Student: The target is a HEAT repeat domain-containing protein from Verrucomicrobiales, possibly a single domain of it, and the design is an 86-residue minibinder.

Target sequence: MSLWRREASERLPELQNIIASRLVDSPMMLWIELNIKFEKLSKSQPPPIDLLRRIWRYCEWSLQHGSPEVQTAAALGFCEHLIQTPERAALLPQIMSSADYIGLRKLMEYHHSPAEVDEWSRKLWPKRIGR

Starting design: LKELKFLLKMLKRFLKGPFPNDPRLKIKLKVFEEIVDRLENDDLDEEEEERLIEAAAYIVEMIAQRLEKKGFSDFVRFYFFFFRRR

This is the structural model for those sequences.
């Protein structure tokens, strides 16, 4: 079993049916499936914040410790789409830090305007009073 | 499936022309092609087929979003509007 599949299974036991499926034959297919699931979960009432946060932590692992293929899969399949819908964007302060979001700016700009990326940043992490 | 194969053929033709230097778009097109191939050639159960169709739709939407941003929105919208009405 590949390292990326084992890591996913350990971090995301609730999603084992996705992770273990024969459809997920590559890191790219895994991250496509995880992004679709992330979108659906973000619209739940209430959204399962702990699970969403663990998907982000697995993305962070993928970007920092994955092979080039794993890094590309997380970047293209998930990170580019962080603000794809208002529902998932609104949850980001509960999922990641402002520094995490800023670090992904260039990836999000592939599909979104710089203005859109900046507008979400201001909404989600407003400036502190008394700078 | 026939609709997805038609769309793949059109996107491959379109992307050979004016967009040769977008490596992320090329990766996404390759993923779409692979999904279509599996839908056509693999022995899939109903749940597996639904998941691959959803993945294909997702990837196609991302390709269309990128093409729209690069100024081909009218052309892309025409294809999806016409295709989706069928």
């Amino acid at each position: 079993m590949s390292l990326w599949r084992r890591e996913a299974s350990e971090r995301l036991p609730e999603l084992q049916n996705i992770i273990a499926s024969r459809l997920v034959d590559s890191p790219m297919m895994l991250w496509i499936e995880l992004n679709i699931k992330f979108e659906k979960l973000s619209k739940s009432q209430p959204p399962p914040i702990d699970l969403l946060r663990r998907i982000w932590r697995y993305c962070e692992w993928s970007l920092q410790h994955g092979s080039p293929e794993v890094q590309t899969a997380a970047a293209l399949g998930f990170c580019e789409h962080l603000i794809q819908t208002p529902e998932r964007a609104a949850l980001l302060p509960q999922i990641m830090s402002s520094a995490d979001y800023i670090g992904l700016r260039k990836l999000m700009e592939y599909h979104h305007s710089p203005a859109e990326v900046d507008e979400w940043s201001r909404k989600l992490w407003p400036k502190r009073i008394g700078r | 499936l026939k609709e997805l194969k038609f769309l793949l053929k059109m996107l491959k033709r379109f992307l050979k022309g004016p967009f040769p230097n977008d490596p992320r778009l090329k990766i996404k097109l390759k993923v779409f092609e692979e999904i279509v191939d599996r839908l056509e050639n693999d022995d899939l159960d109903e749940e597996e087929e639904e998941r691959l169709i959803e993945a294909a739709a997702y990837i196609v939407e991302m390709i269309a979003q990128r093409l729209e941003k690069k100024g081909f929105s009218d052309f892309v919208r025409f294809y999806f509007f016409f295709f989706r009405r069928r």

How does it sit?

Tutor: Mainly through its second and third helices, which cover the target's Met29, Ile32 and Ile36, with polar contacts around the target's Arg22 on one side and Tyr110 on the other. All structures and binding changes here are predicted, not measured.

Student: The binder's Arg51 pairs with the target's Glu33, hydrogen-bonds to Ser21 and rests on Leu23. How should R51H compare with the start?

Tutor: Binding is likely impaired. Only the Leu23 contact survives, probably because histidine is shorter and mostly uncharged.

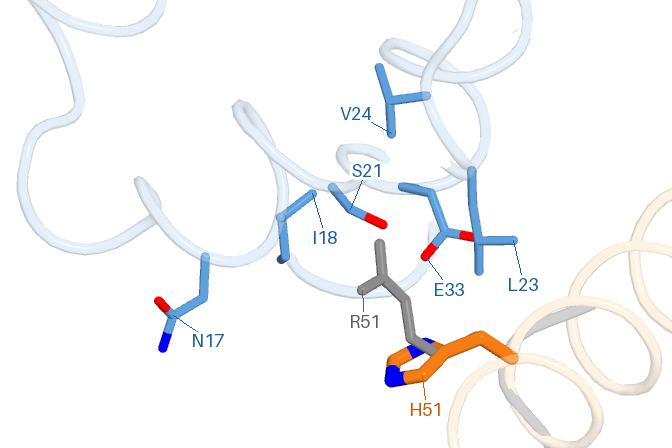
R51H near the target's Ser21, Leu23 and Glu33, with the old side chain gray, the new one orange and the target blue. In every panel, a dashed line is a polar contact in that particular model; the discussion ignores those that don't recur across predictions.

Student: The binder's Leu25 makes a backbone hydrogen bond to the target's Tyr110, and its Ile59 lies against the target's Ile32. Does L25W with I59V help or harm?

Tutor: It is predicted to harm. The backbone bond persists, while the smaller valine only grazes Ile32. Thinner packing may matter, but either replacement could be responsible.

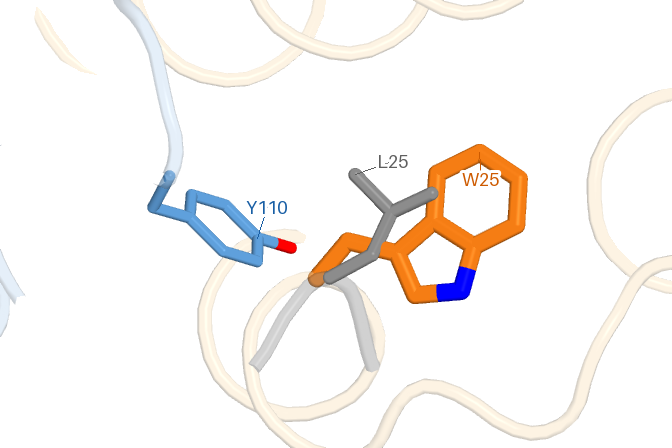
L25W beside the target's Tyr110.

Student: The binder's Arg66 leans on the target's Tyr110 and hydrogen-bonds to its backbone. What's the likely effect of R66Q?

Tutor: A predicted loss in binding. Glutamine keeps the packing but not the bond, perhaps for lack of reach. The binder's Lys69 picks up that backbone, apparently without compensating.

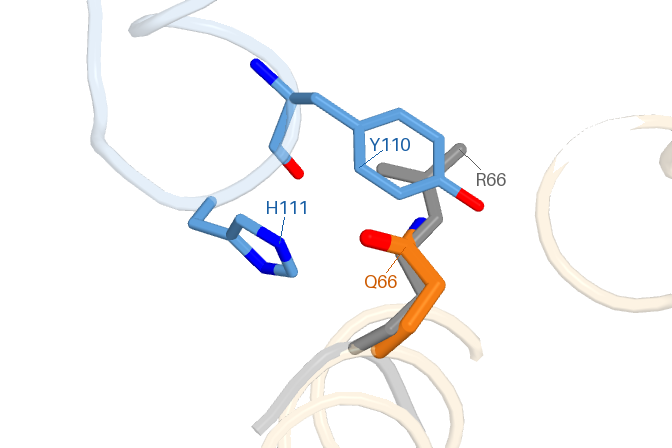
R66Q near the target's Tyr110 and His111.

Student: The binder's Asp22 touches and hydrogen-bonds to the target's Tyr110, as Leu25 bonds through its backbone. What is expected of D22H with L25A?

Tutor: Likely far weaker binding than the best design so far. Alanine keeps the backbone bond, but histidine hardly meets Tyr110. That points toward Asp22, though losing leucine's bulk could also count.

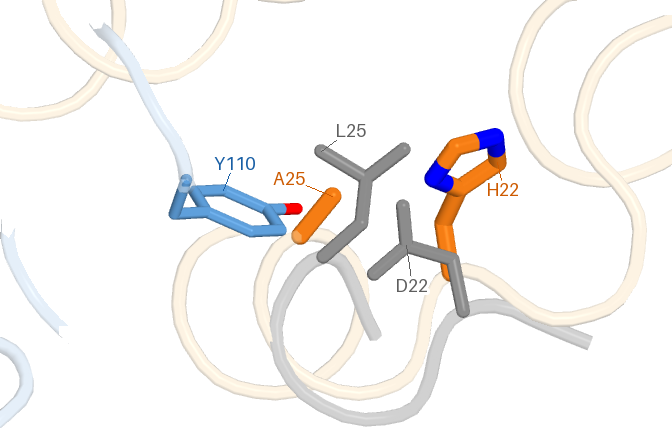
D22H and L25A beside the target's Tyr110.

Student: The binder's Arg38 pairs with the target's Asp25, covers Leu23 and bonds to the Arg22 and Leu23 backbone. Is R38E a help or a harm?

Tutor: A harm, by prediction. Those contacts vanish and glutamate sits near Asp25, where like charges presumably repel, despite a new salt bridge from the binder's Asp43 to the target's Arg22.

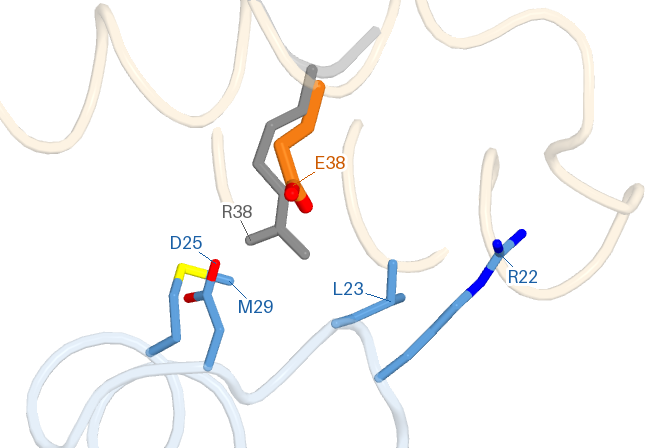
R38E near the target's Arg22, Leu23 and Asp25.

Student: And R38N with R51F, replacing the arginines that pair with the target's Asp25 and Glu33?

Tutor: Likely a loss in binding. Asparagine finds no lasting partner, and phenylalanine lies against the target's Leu23, Val24 and Glu33. That packing seems a poor trade for the salt bridges.

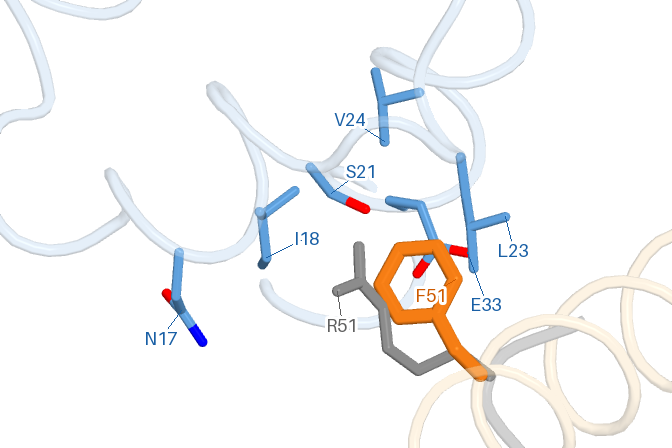
R51F near the target's Leu23, Val24 and Glu33.

Student: The binder's Tyr58 touches the target's Asn35, Ile36 and His81, hydrogen-bonding to Asn35, His81 and the Gly77 backbone. Arg66 holds the target's Tyr110 backbone. How does Y58D with R66E compare?

Tutor: Predicted binding is greatly impaired. Aspartate touches only Ile36. Glutamate bonds to Tyr110, but the binder's Leu25 stops doing so. A charge beside hydrophobic Ile36 may be costly, though the replacements can't be separated.

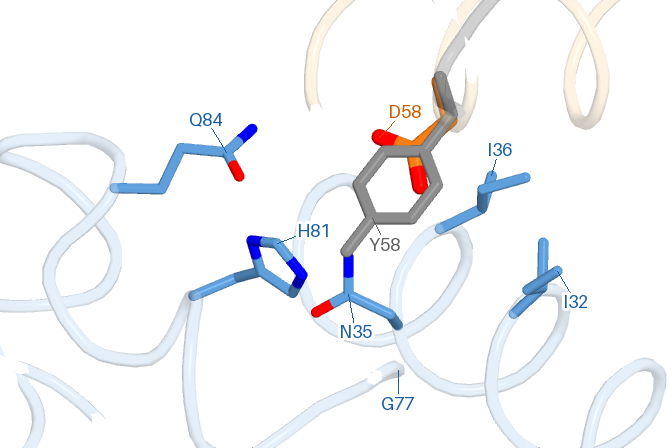
Y58D near the target's Asn35, Ile36 and His81.

Student: The binder's Ala55 just brushes the target's Ile32 and Ile36, and Asp22 bonds to the target's Tyr110. Does D22W with A55F help?

Tutor: It is expected to harm badly. No reliable bound arrangement emerges, so contacts can't explain it. Either large ring might crowd the interface.

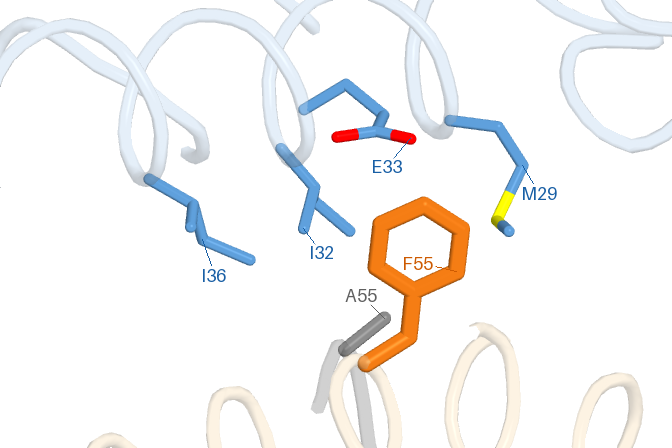
A55F near the target's Met29, Ile32 and Ile36.

Student: What's the likely effect of R38M with Y58W, replacing the binder's partners for the target's Asp25 and Asn35?

Tutor: No real change in predicted binding, so the starting design stays. Methionine skims the target's Leu23 and Met29, while tryptophan spreads over Ile32, Ile36, Gly77 and His81. Its packing may offset the lost polar contacts.

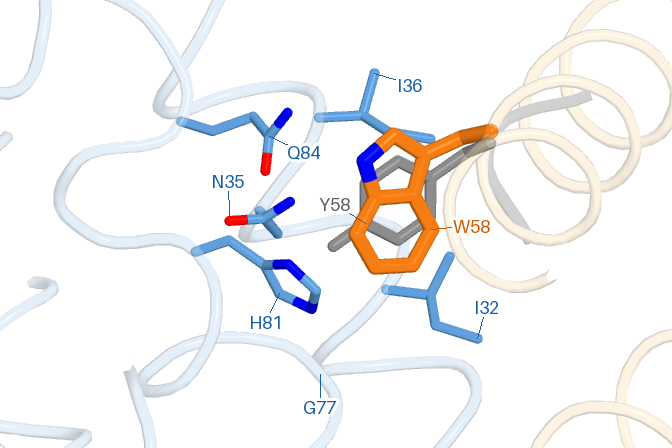
Y58W near the target's Ile32, Ile36, Gly77 and His81.

Student: The binder's Lys69 hydrogen-bonds to the backbone of the target's Glu109 and His112. How should K69E fare?

Tutor: Likely worse than the best design so far. Glutamate merely rests on the target's His111. It cannot donate hydrogen bonds to backbone carbonyls, which plausibly explains the drop.

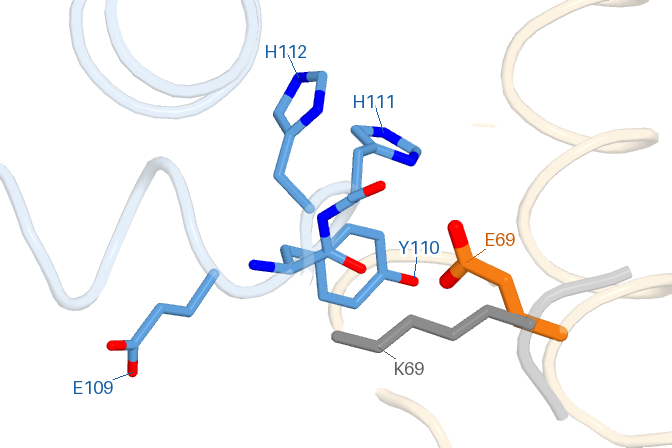
K69E near the target's Glu109, His111 and His112.

Student: The binder's Val31 scarcely reaches the target's Met28 and Ile32. Does V31F help or harm?

Tutor: It is predicted to help, and becomes the best design so far. The ring settles on the target's Met28, Met29 and Ile32, probably covering hydrophobic surface that valine left open. The binder's Leu52 gains Met29, while its Ile35 and Ile59 lose their packing.

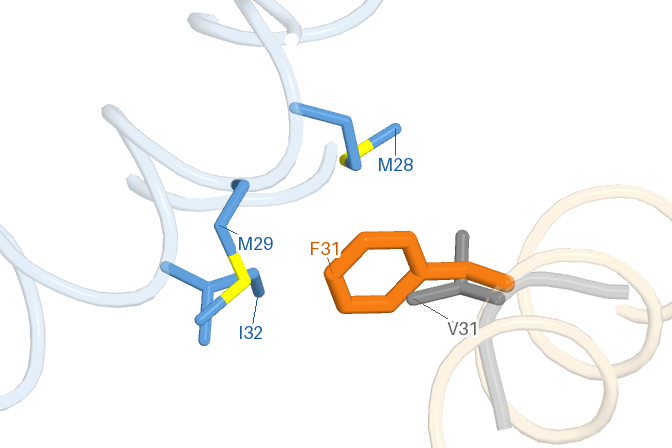
V31F near the target's Met28, Met29 and Ile32.

Student: With Phe31 in place, the binder's Tyr58 bonds to the target's Asn35 and touches Ile36, and Asp22 still holds Tyr110. What about D22L with Y58F?

Tutor: Likely a large loss in binding. Phe58 packs broadly without the hydrogen bond, Leu22 has no stable contact, and Phe31 slips off the target's Met29 and Ile32. Every mutant lacking Asp22 fares far worse, suggesting its bond matters, though each carries another replacement.

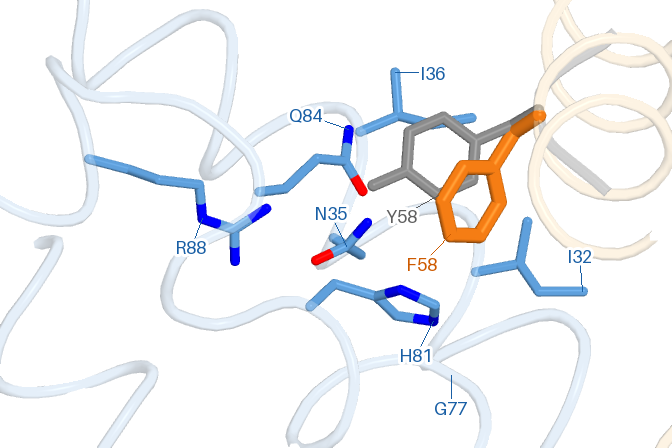
Y58F near the target's Ile32, Asn35, Ile36 and His81.

Student: The binder's Phe31 covers the target's Met28, Met29 and Ile32, and Tyr58 meets Asn35 and Ile36. What is expected of F31I with Y58N?

Tutor: Binding is likely impaired. Isoleucine retains only Met28, and asparagine only Ile36. Reduced hydrophobic coverage is a reasonable guess, without singling out either.

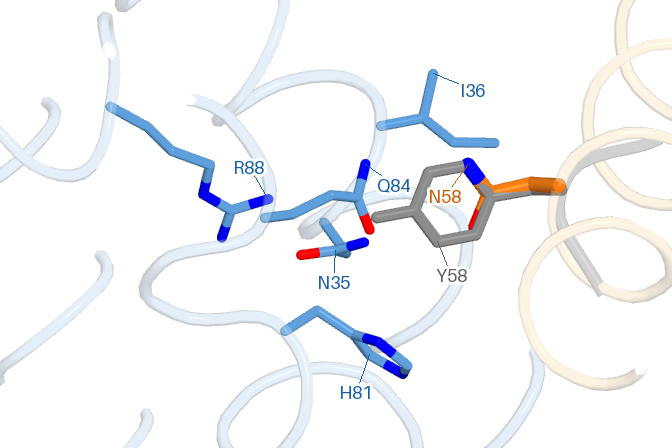
Y58N near the target's Asn35 and Ile36.

Student: The binder's own Glu33 has no regular target contact, and its Gln65 hydrogen-bonds to the target's Gln84. Does E33K with Q65S help or harm?

Tutor: The prediction is harm. Lysine also stays clear, serine bonds to the target's His111 instead, and the binder's Phe31 loses Met29 and Ile32. The contacts don't show why that packing shifts.

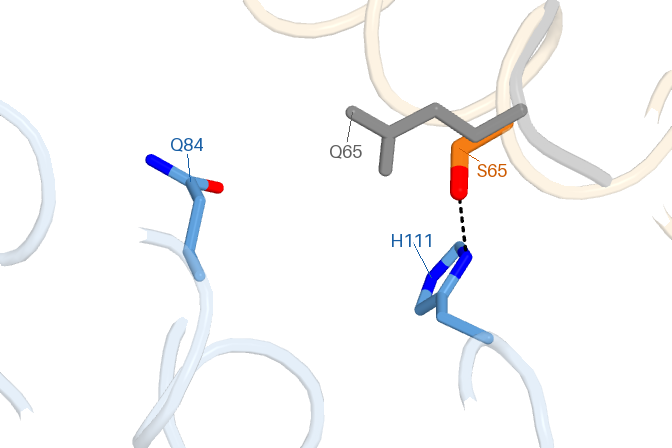
Q65S near the target's Gln84 and His111.

Student: What's the likely effect of Y58T with Q65S, replacing the binder residues that bond to the target's Asn35 and Gln84?

Tutor: A predicted gain, and both carry forward. Threonine packs on the target's Ile32 and Ile36, and serine bonds to His111. The binder's Ala55 now reaches the target's Met29, and its Met62 reaches Gly77. Smaller side chains may let the helix seat closer, but neither earns the credit alone.

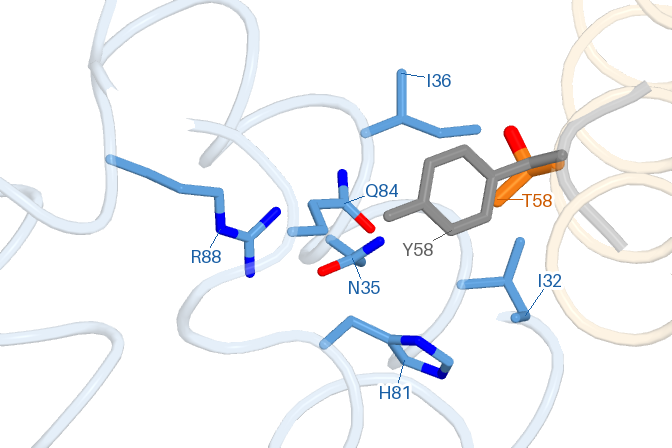
Y58T near the target's Ile32, Asn35 and Ile36.

Student: The binder's Leu39 makes no sustained target contact, and Ala55 touches the target's Met29. How does L39I with A55V compare?

Tutor: Predicted binding is comparable, so neither is kept. Isoleucine stays uninvolved. Valine adds the target's Ile32 and Glu33, but the binder's Arg51 loses its bond to Ser21, perhaps cancelling the benefit.

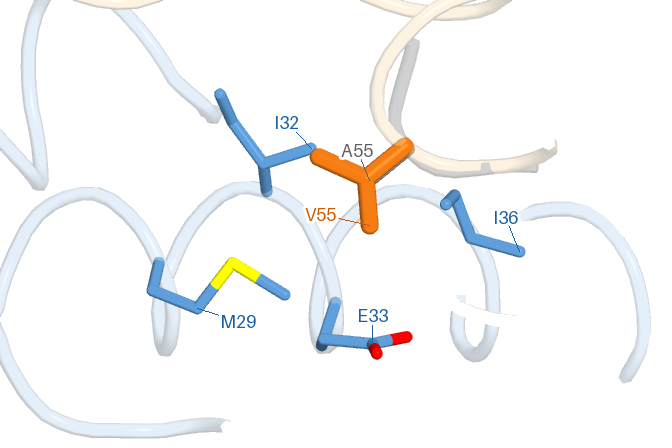
A55V near the target's Met29, Ile32 and Glu33.

Student: Which design is best overall?

Tutor: The one with V31F, Y58T and Q65S. It is predicted to bind far better than the start, with a confidently modelled interface.

Final design: LKELKFLLKMLKRFLKGPFPNDPRLKIKLKFFEEIVDRLENDDLDEEEEERLIEAAATIVEMIASRLEKKGFSDFVRFYFFFFRRR

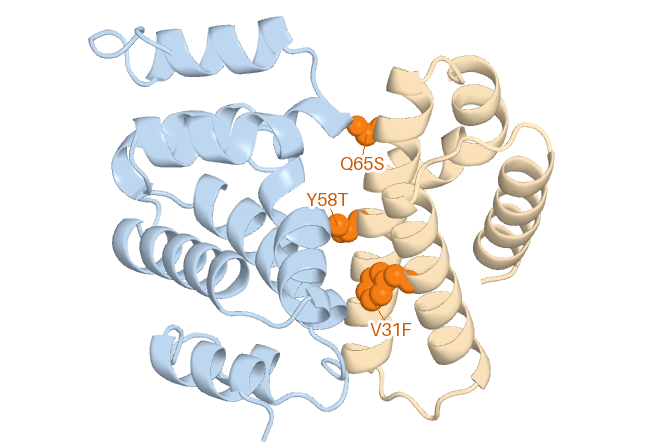
The final complex, target pale blue and binder pale orange, with the side chains changed by V31F, Y58T and Q65S as orange spheres.

Student: So what does this target want from a binder?

Tutor: The predictions favor a hydrophobic center with polar anchors on either side. Binder position 31 suits an aromatic ring over the target's Met28, Met29 and Ile32. Position 58 needn't be aromatic: threonine against Ile32 and Ile36 does well when paired with Ser65.

On one side, they favor the binder's Arg51 and Arg38 facing the target's Glu33 and Asp25, though Met38 is tolerated alongside Trp58. On the other, they favor the long donors Arg66 and Lys69 reaching the target's backbone at Tyr110 and Glu109, and probably Asp22 bonding to Tyr110.

They argue against acids at binder positions 38 and 69 and shorter side chains at 51 and 66. On evidence from paired replacements only, they also discourage replacing Asp22 or putting a large ring at 55.